# Single-residue swaps in an antibody Fv against a turtle immunoglobulin I-set protein

The starting design was an antibody Fv modelled against an immunoglobulin I-set domain-containing protein from Testudinoidea, possibly a single domain of it. None of the binders was made or assayed, and all structures and outcomes were computed.

Target: NSFSCIVLPLFEGSANKIDTEYGIRNGSVFLNITGFKEEKQQEVIWLKNSSRLAKGKGSDVKYYKAGKKYELFPNGTLKINRLVEEDSGNYKVTVYNVTGQLQVEENFILSVQGESPSMSLQP

Starting design: VH: EVQLVESGGGVVQPGRSLRLSCAASGFTFSNYDMHWVRQAPGRGLEWVAVISYFGGSTHYVDSVKGRFTISRDNSKNTLYLQMNSLRAEDTAVYFCASDLSADDDAIAYWGQGTLVTVSS VL: DIQMTQSPSSLSASVGDRVTITCRASQSIFDFLNWYQQKPGKAPNLLIFAATRLQSGVPSRFSGSGSGTEFTLTISSLQPEDFAAYYCLQDLLEPYTFGQGTRLEIK

A model of the two together, with the target as the first chain:
């Protein structure tokens, strides 16, 4: 059980970039921006596989996918609800300042699994 | 039926002011960002300004900053553009537009425009 | 600001021709690209949004392709009613910017 547990990341695909995130079917996941400094009039853009998901500007958020699948927070965090295997893929966030300069660009590889890896994740 | 009807255009001298209005109907006005787009005679389209659905966030093209003010009154389903210190290059048909799309907020609905002519 | 460069500025074509119009962005705009048609004296009409998605009610002979910085509007078989001006618009960052337009004339 916990005695011999080794926590290893599970990879479903190749990452071009920074973080691999894992999610459990029917659960939720948060994709957090590590370099975010909140400033007025920033524009935050989230994409999945190069296709637009949401755009935030302060408290204004536009969602490009129906069904309340996504929730975009003022700090740029994207929450993905009711996970299914089709939610697996590459997610990208870009943040632009008021003059249109790119401030943050981060990539996430989301791998949605049918069940939690046992052992260390089941206290 | 979605309708956007602009009004308030006319002929004015340089340095004067005009206020444009856009009356909206056929949709829940307070759910959507609203835009002004203009087109000088014989020329292309130029995006001018946007105001967020709740009215708290605005943005303008550089050529009108400090002179134009976009505003909205959600209780009257009306969008406004206050144009001060008008210049000859502001001469255009001004369109009211909405990003009324349930799945993808692209600018999709347009009024027929109102002409503003700035000349001596 | 993001500059949108559209080409050609004008073209003439015959009914039945395949026509392409291109739009180039000065930086990546991912799929934040819309195409509009405008007939003389009328408001623009949305044809394509999100680079490739056909707006409801638009004939299937219109299609969009591209992502990033290069985009194409295609009319697969030109009809007489397609005589119009065509514009691309980036809606990634404010201020939104249009391409300068393409006049399509029927021979």
């Amino acid at each position: 059980n916990s005695f011999s547990c080794i926590v290893l990341p599970l990879f479903e695909g190749s990452a071009n970039k920074i973080d691999t995130e894992y999610g459990i079917r029917n659960g939720s996941v948060f994709l957090n921006i590590t370099g975010f400094k909140e400033e007025k009039q920033q524009e935050v853009i989230w994409l999945k596989n190069s296709s637009r998901l949401a755009k935030g500007k302060g408290s204004d958020v536009k969602y490009y996918k129906a069904g309340k699948k996504y929730e975009l927070f003022p700090n740029g965090t994207l929450k993905i609800n009711r996970l299914v295997e089709e939610d697996s893929g590459n997610y990208k966030v870009t943040v632009y300042n008021v003059t249109g300069q790119l401030q943050v660009e981060e990539n996430f590889i989301l791998s949605v699994q049918g069940e939690s890896p046992s052992m260390s994740l089941q206290p | 039926e979605v309708q956007l009807v602009e009004s308030g255009g006319g002929v004015v001298q340089p340095g004067r002011s005009l206020r444009l209005s856009c009356a909206a109907s056929g949709f829940t006005f307070s759910n959507y960002d609203m835009h002004w787009v203009r087109q000088a005679p014989g020329r292309g389209l130029e995006w001018v300004a946007v105001i967020s659905y709740f009215g708290g966030s605005t943005h303008y093209v550089d050529s009108v900053k400090g002179r134009f003010t976009i505003s909205r009154d959600n209780s009257k389903n009306t969008l406004y553009l206050q144009m001060n210190s008008l210049r000859a290059e502001d001469t255009a048909v001004y369109f009211c537009a909405s990003d009324l799309s349930a799945d993808d907020d692209a600018i999709a609905y347009w009024g027929q425009g109102t002409l503003v002519t700035v000349s001596s | 600001d993001i500059q949108m460069t559209q080409s050609p500025s004008s073209l003439s074509a015959s009914v039945g021709d395949r026509v392409t119009i291109t739009c180039r962005a000065s930086q990546s705009i991912f799929d934040f690209l819309n195409w509009y048609q405008q007939k003389p004296g009328k408001a623009p009409n949305l044809l394509i949004f999100a680079a490739t998605r056909l707006q409801s009610g638009v004939p299937s002979r219109f299609s969009g392709s591209g992502s990033g910085t290069e985009f194409t509007l295609t009319i697969s078989s030109l009809q007489p009613e397609d005589f119009a001006a065509y514009y691309c618009l980036q809606d990634l960052l404010e201020p939104y910017t249009f391409g300068q337009g393409t006049r399509l004339e029927i021979k």

Numbering runs sequentially along each chain rather than by an antibody scheme. Binder residues are marked HC (heavy chain) or LC (light chain), and unmarked residues are the target's. Each variant was compared with the parent, the best design up to that point.

The Fv sat on a largely β-strand surface rich in basic side chains. HC D33 and HC D99 formed salt bridges with K62, while HC D104 and LC D91 paired with R52. Phenylalanines in CDR-L1 and leucines in CDR-L3 covered a patch that included I45, L47 and Y96, and CDR-H2 met D60.

## 1. LC L93→E

LC L93, in CDR-L3, rested against E43 and Y96. Swapping it for glutamate brought a large predicted loss. The variant could not be placed reliably on the target, perhaps because a carboxylate would be repelled by E43 and would replace leucine's nonpolar contact with Y96.

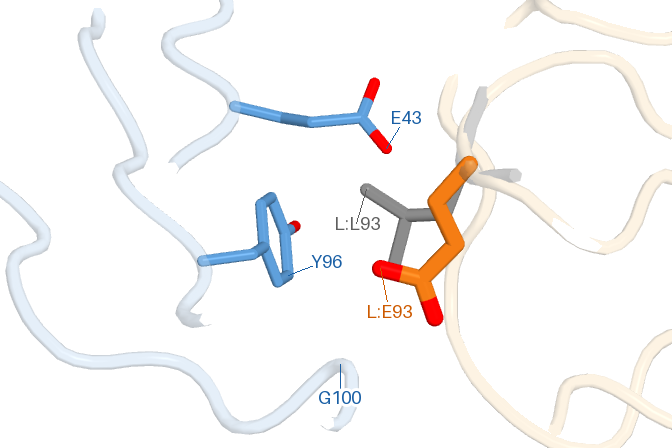
LC L93→E is laid onto the parent's pose near E43, Y96 and G100, with the old side chain gray, the new one orange and target residues blue. Each close-up shows one of several predicted models, with close polar atoms joined by dashes; only those that persist from model to model count as bonds in the text.

## 2. LC N34→I

LC N34, in CDR-L1, had no consistent contact with the target. The predicted effect of isoleucine was neutral, and the parent was retained. The new side chain did not engage the target either. A backbone hydrogen bond appeared between HC D105 and R52, without evident benefit.

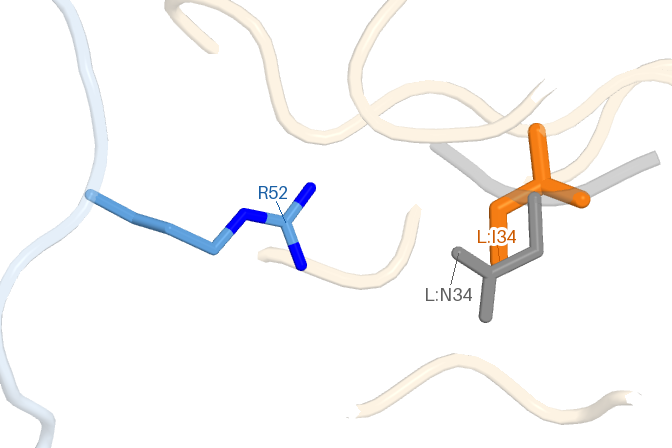
LC N34→I is shown with target R52.

## 3. LC F32→E

The ring of LC F32, in CDR-L1, lay against I45, R52 and Y64. With glutamate there, the Fv was expected to be a much weaker binder. No dependable binding mode emerged. Although glutamate could in principle pair with R52, that apparently could not replace a broad, nonpolar ring.

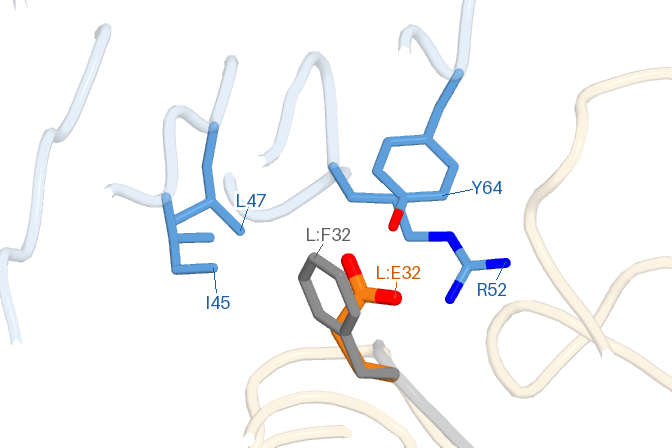
LC F32→E is overlaid on the parent's pose beside I45, L47, R52 and Y64.

## 4. LC D31→S

LC D31, also in CDR-L1, leaned on R52 without forming a salt bridge. The swap to serine was computed to be favorable, and this variant became the parent.

LC S31 only grazed S50, but the Fv shifted on the target. HC D105 gained a salt bridge to R52 and a hydrogen bond to Y64, while giving up its packing against K62. LC F32 moved from I45 to L47, and HC F54 no longer rested on D60. The benefit probably came from this reseating, which the smaller, neutral side chain may have allowed.

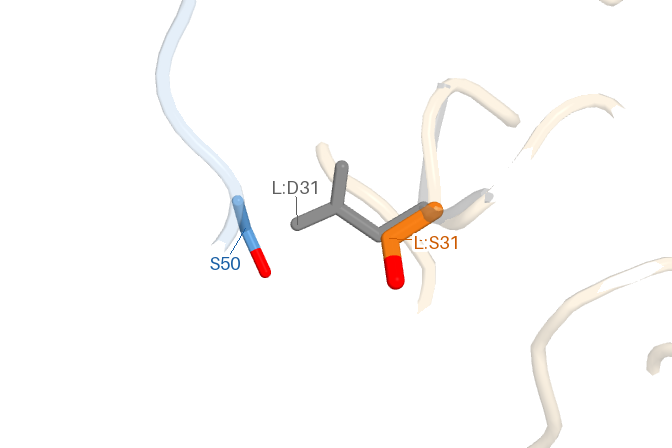
LC D31→S is shown near S50, with the previous binder laid onto the new pose.

## 5. LC F30→R

In the parent, LC F30 of CDR-L1 covered L47, K92 and T94. Arginine had a strongly negative predicted effect. The packing was gone, and the new positive charge sat close to K92. Both changes plausibly contributed, and an added contact between LC L93 and G100 did not compensate.

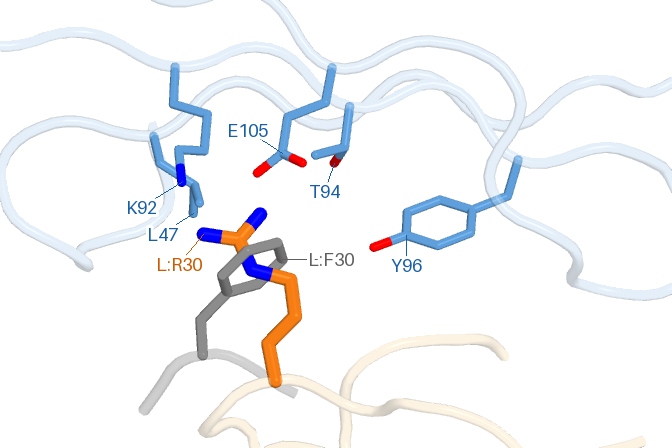
LC F30→R is shown among L47, K92, T94, Y96 and E105.

## 6. LC Q27→R

LC Q27, in CDR-L1, was hydrogen-bonded to the backbone of G100. Replacing it with arginine gave a predicted loss. Arginine kept that bond, and HC D33 gained packing against K62, so the contacts did not explain the result.

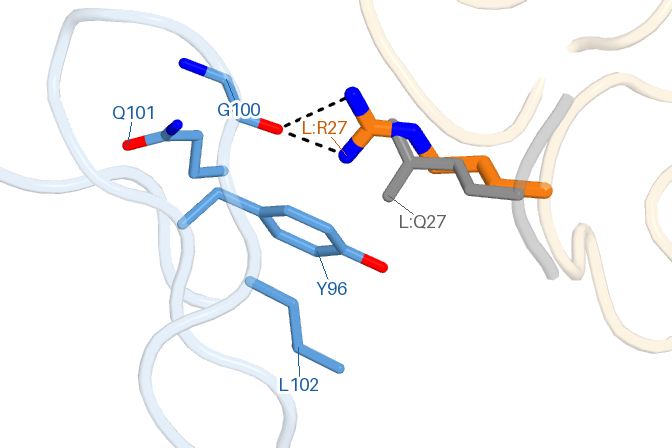
LC Q27→R is shown with Y96, G100, Q101 and L102.

## 7. LC F32→Y

LC F32, now seated against L47 and R52, was swapped for tyrosine, which adds a hydroxyl to the ring. The change was computed to be highly unfavorable. The model found no convincing placement for the Fv. Aromatic character alone was evidently insufficient, and the site may lack room or a partner for a polar tip.

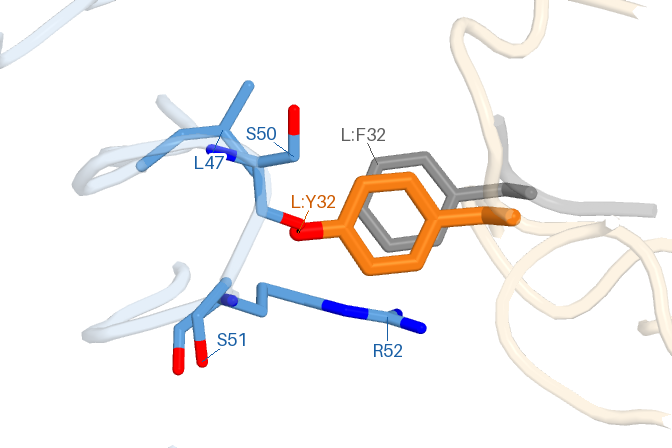
LC F32→Y is shown beside L47, S50, S51 and R52.

## 8. HC D103→E

HC D103, in CDR-H3, made only glancing contact with Y64 and K65. Lengthening it to glutamate left predicted binding about the same, and the swap was not kept. HC E103 had no persistent partner, and HC D105 lost its hydrogen bond to Y64, suggesting that neither interaction was essential.

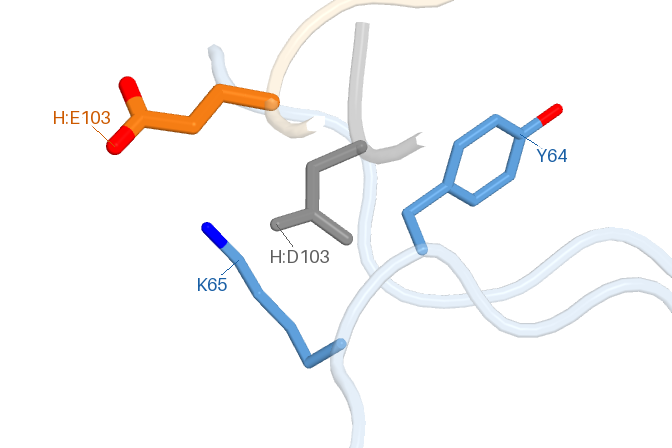
HC D103→E is shown with Y64 and K65.

## 9. LC E94→T

LC E94, in CDR-L3, formed a salt bridge with K55 in the parent but also lay near the like-charged E43. Threonine produced a predicted gain, and this variant, which also carried LC S31, became the parent.

LC T94 just brushed E43, and LC Y96 picked up a hydrogen bond to K55. Relieving the repulsion probably outweighed losing the salt bridge, particularly as the lysine found another partner.

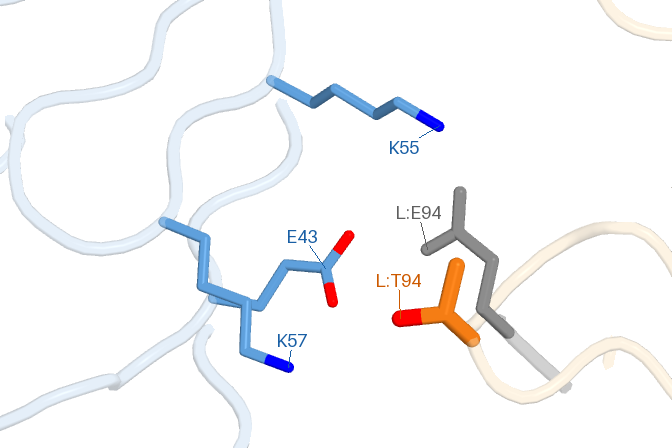
LC E94→T is shown with E43, K55 and K57.

## 10. LC F32→E

In the updated parent, LC F32 still contacted L47 and R52, and glutamate was introduced in this background. The predicted effect was again strongly negative. As in variant 3, no reliable complex was obtained, so the intervening swaps had apparently not eased the need for the ring.

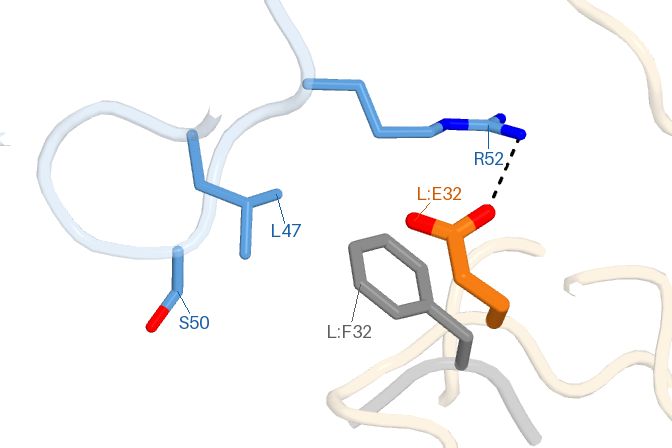
LC F32→E is shown near L47, S50 and R52.

## 11. LC F30→L

LC F30, lying across L47, K92 and T94, was swapped for leucine. The variant was expected to bind about as well as the parent, which stayed in place. Leucine touched L47, K92 and Y96 only lightly, while LC L92 gained packing against Y96. Together with variant 5, this suggested that the position could accept a smaller hydrophobic residue, but not a positive charge beside K92.

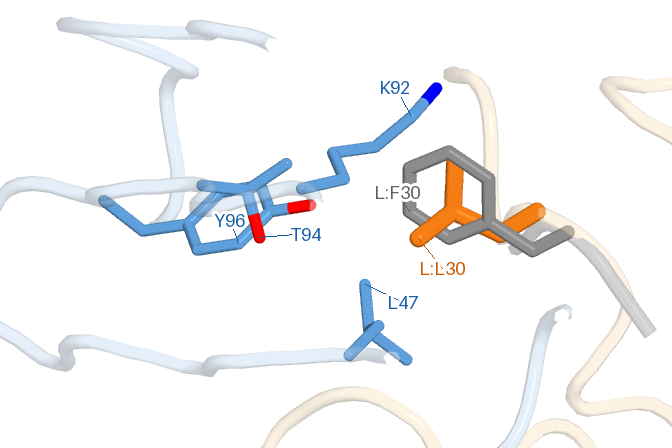
LC F30→L is shown among L47, K92, T94 and Y96.

## 12. LC F32→V

Valine, small and branched, replaced the LC F32 ring that spanned L47 and R52. A large predicted loss followed.

LC V32 reached R52 but not L47. LC F30 also lost its packing against L47, and LC L93 against E43. HC D33 gained packing against K62, and backbone hydrogen bonds linked HC D103 to K65 and HC D105 to R52, but these did not make up the deficit. Phenylalanine's size and shape seemed to matter, beyond its hydrophobicity.

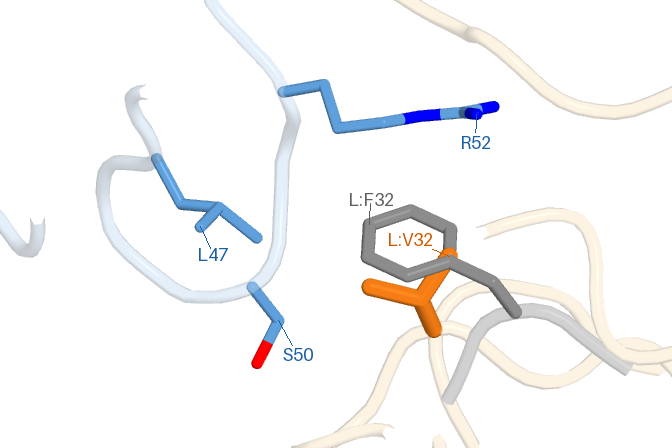
LC F32→V is shown beside L47, S50 and R52.

## 13. LC L93→F

LC L93, still set against E43 and Y96, was swapped for phenylalanine. This variant was expected to be a far weaker binder. Its position on the target was uncertain. Since both a charged residue and a larger nonpolar one fared poorly here, the site probably required something close to leucine in shape as well as chemistry.

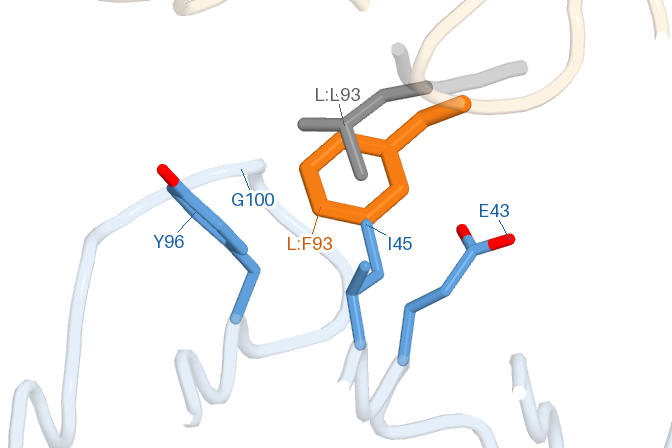
LC L93→F is shown with E43, I45, Y96 and G100.

## 14. LC F32→N

Asparagine, neutral and polar, took the place of LC F32 over L47 and R52. The swap was computed to be very unfavorable. No trustworthy arrangement of the complex resulted, consistent with a need for a large, wholly nonpolar ring rather than merely an uncharged side chain.

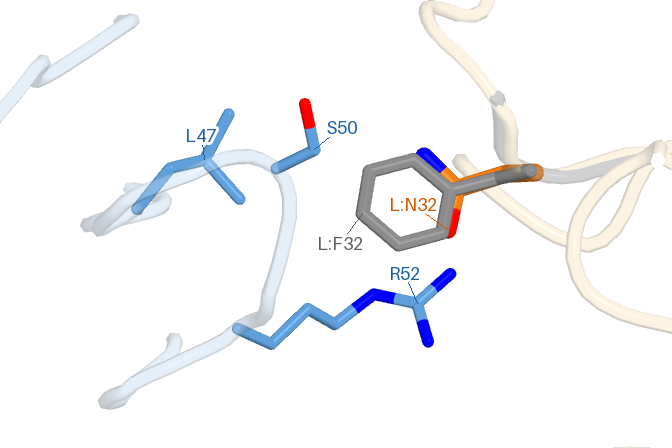
LC F32→N is overlaid on the parent's pose near L47, S50 and R52.

## 15. HC A102→P

HC A102, in CDR-H3, skimmed K62, Y63 and Y64. Proline brought no appreciable predicted change and was not adopted. It kept faint contact with K62 and Y64, so the loop seemed to tolerate the stiffer backbone without profiting from it.

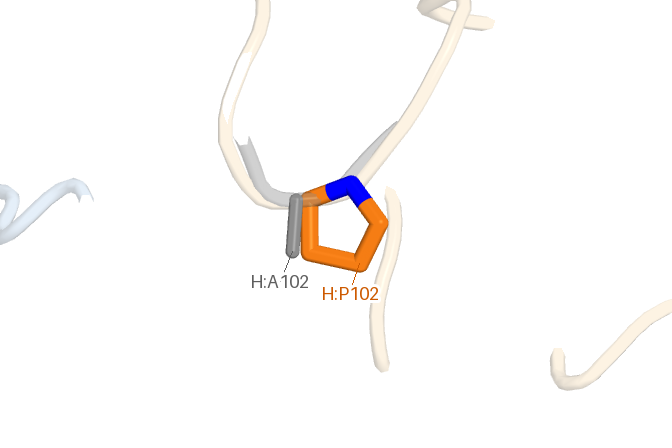
HC A102→P is shown with no target residue close enough to be drawn.

## Final design and what the target favors

The best design was variant 9, carrying LC D31→S and LC E94→T. It had a confidently modelled interface and was expected to be a much stronger binder than the starting Fv.

Final design: VH: EVQLVESGGGVVQPGRSLRLSCAASGFTFSNYDMHWVRQAPGRGLEWVAVISYFGGSTHYVDSVKGRFTISRDNSKNTLYLQMNSLRAEDTAVYFCASDLSADDDAIAYWGQGTLVTVSS VL: DIQMTQSPSSLSASVGDRVTITCRASQSIFSFLNWYQQKPGKAPNLLIFAATRLQSGVPSRFSGSGSGTEFTLTISSLQPEDFAAYYCLQDLLTPYTFGQGTRLEIK

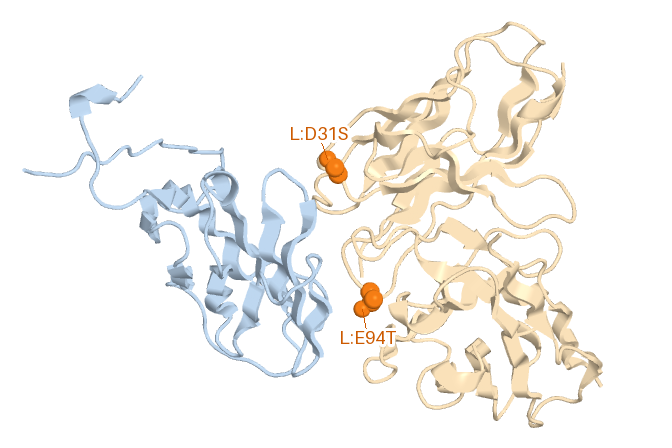
The whole final complex is shown with the target pale blue, the binder pale orange and the side chains that differ from the start as orange spheres.

The predictions favored a closely fitted nonpolar patch on the light chain. LC 32 needed phenylalanine against L47 and R52, as all four alternatives caused large predicted losses. LC 93 preferred leucine against E43 and Y96, while LC 30 accepted phenylalanine or leucine near L47 and K92.

Around that patch, acidic residues met the target's basic ones: HC D33 and HC D99 paired with K62, LC D91 with R52, and HC D105 with R52, K55 and K62. These were never swapped, so their importance was inferred from the models alone. The swaps tried at LC 34, HC 102 and HC 103 made little predicted difference.

Acidic residues were not favored everywhere on this basic surface. The predictions preferred small, neutral side chains at LC 31 and LC 94, and glutamine over arginine at LC 27. They argued against a negative charge beside E43, a positive charge beside K92, and changes to the size or polarity of LC F32 and LC L93.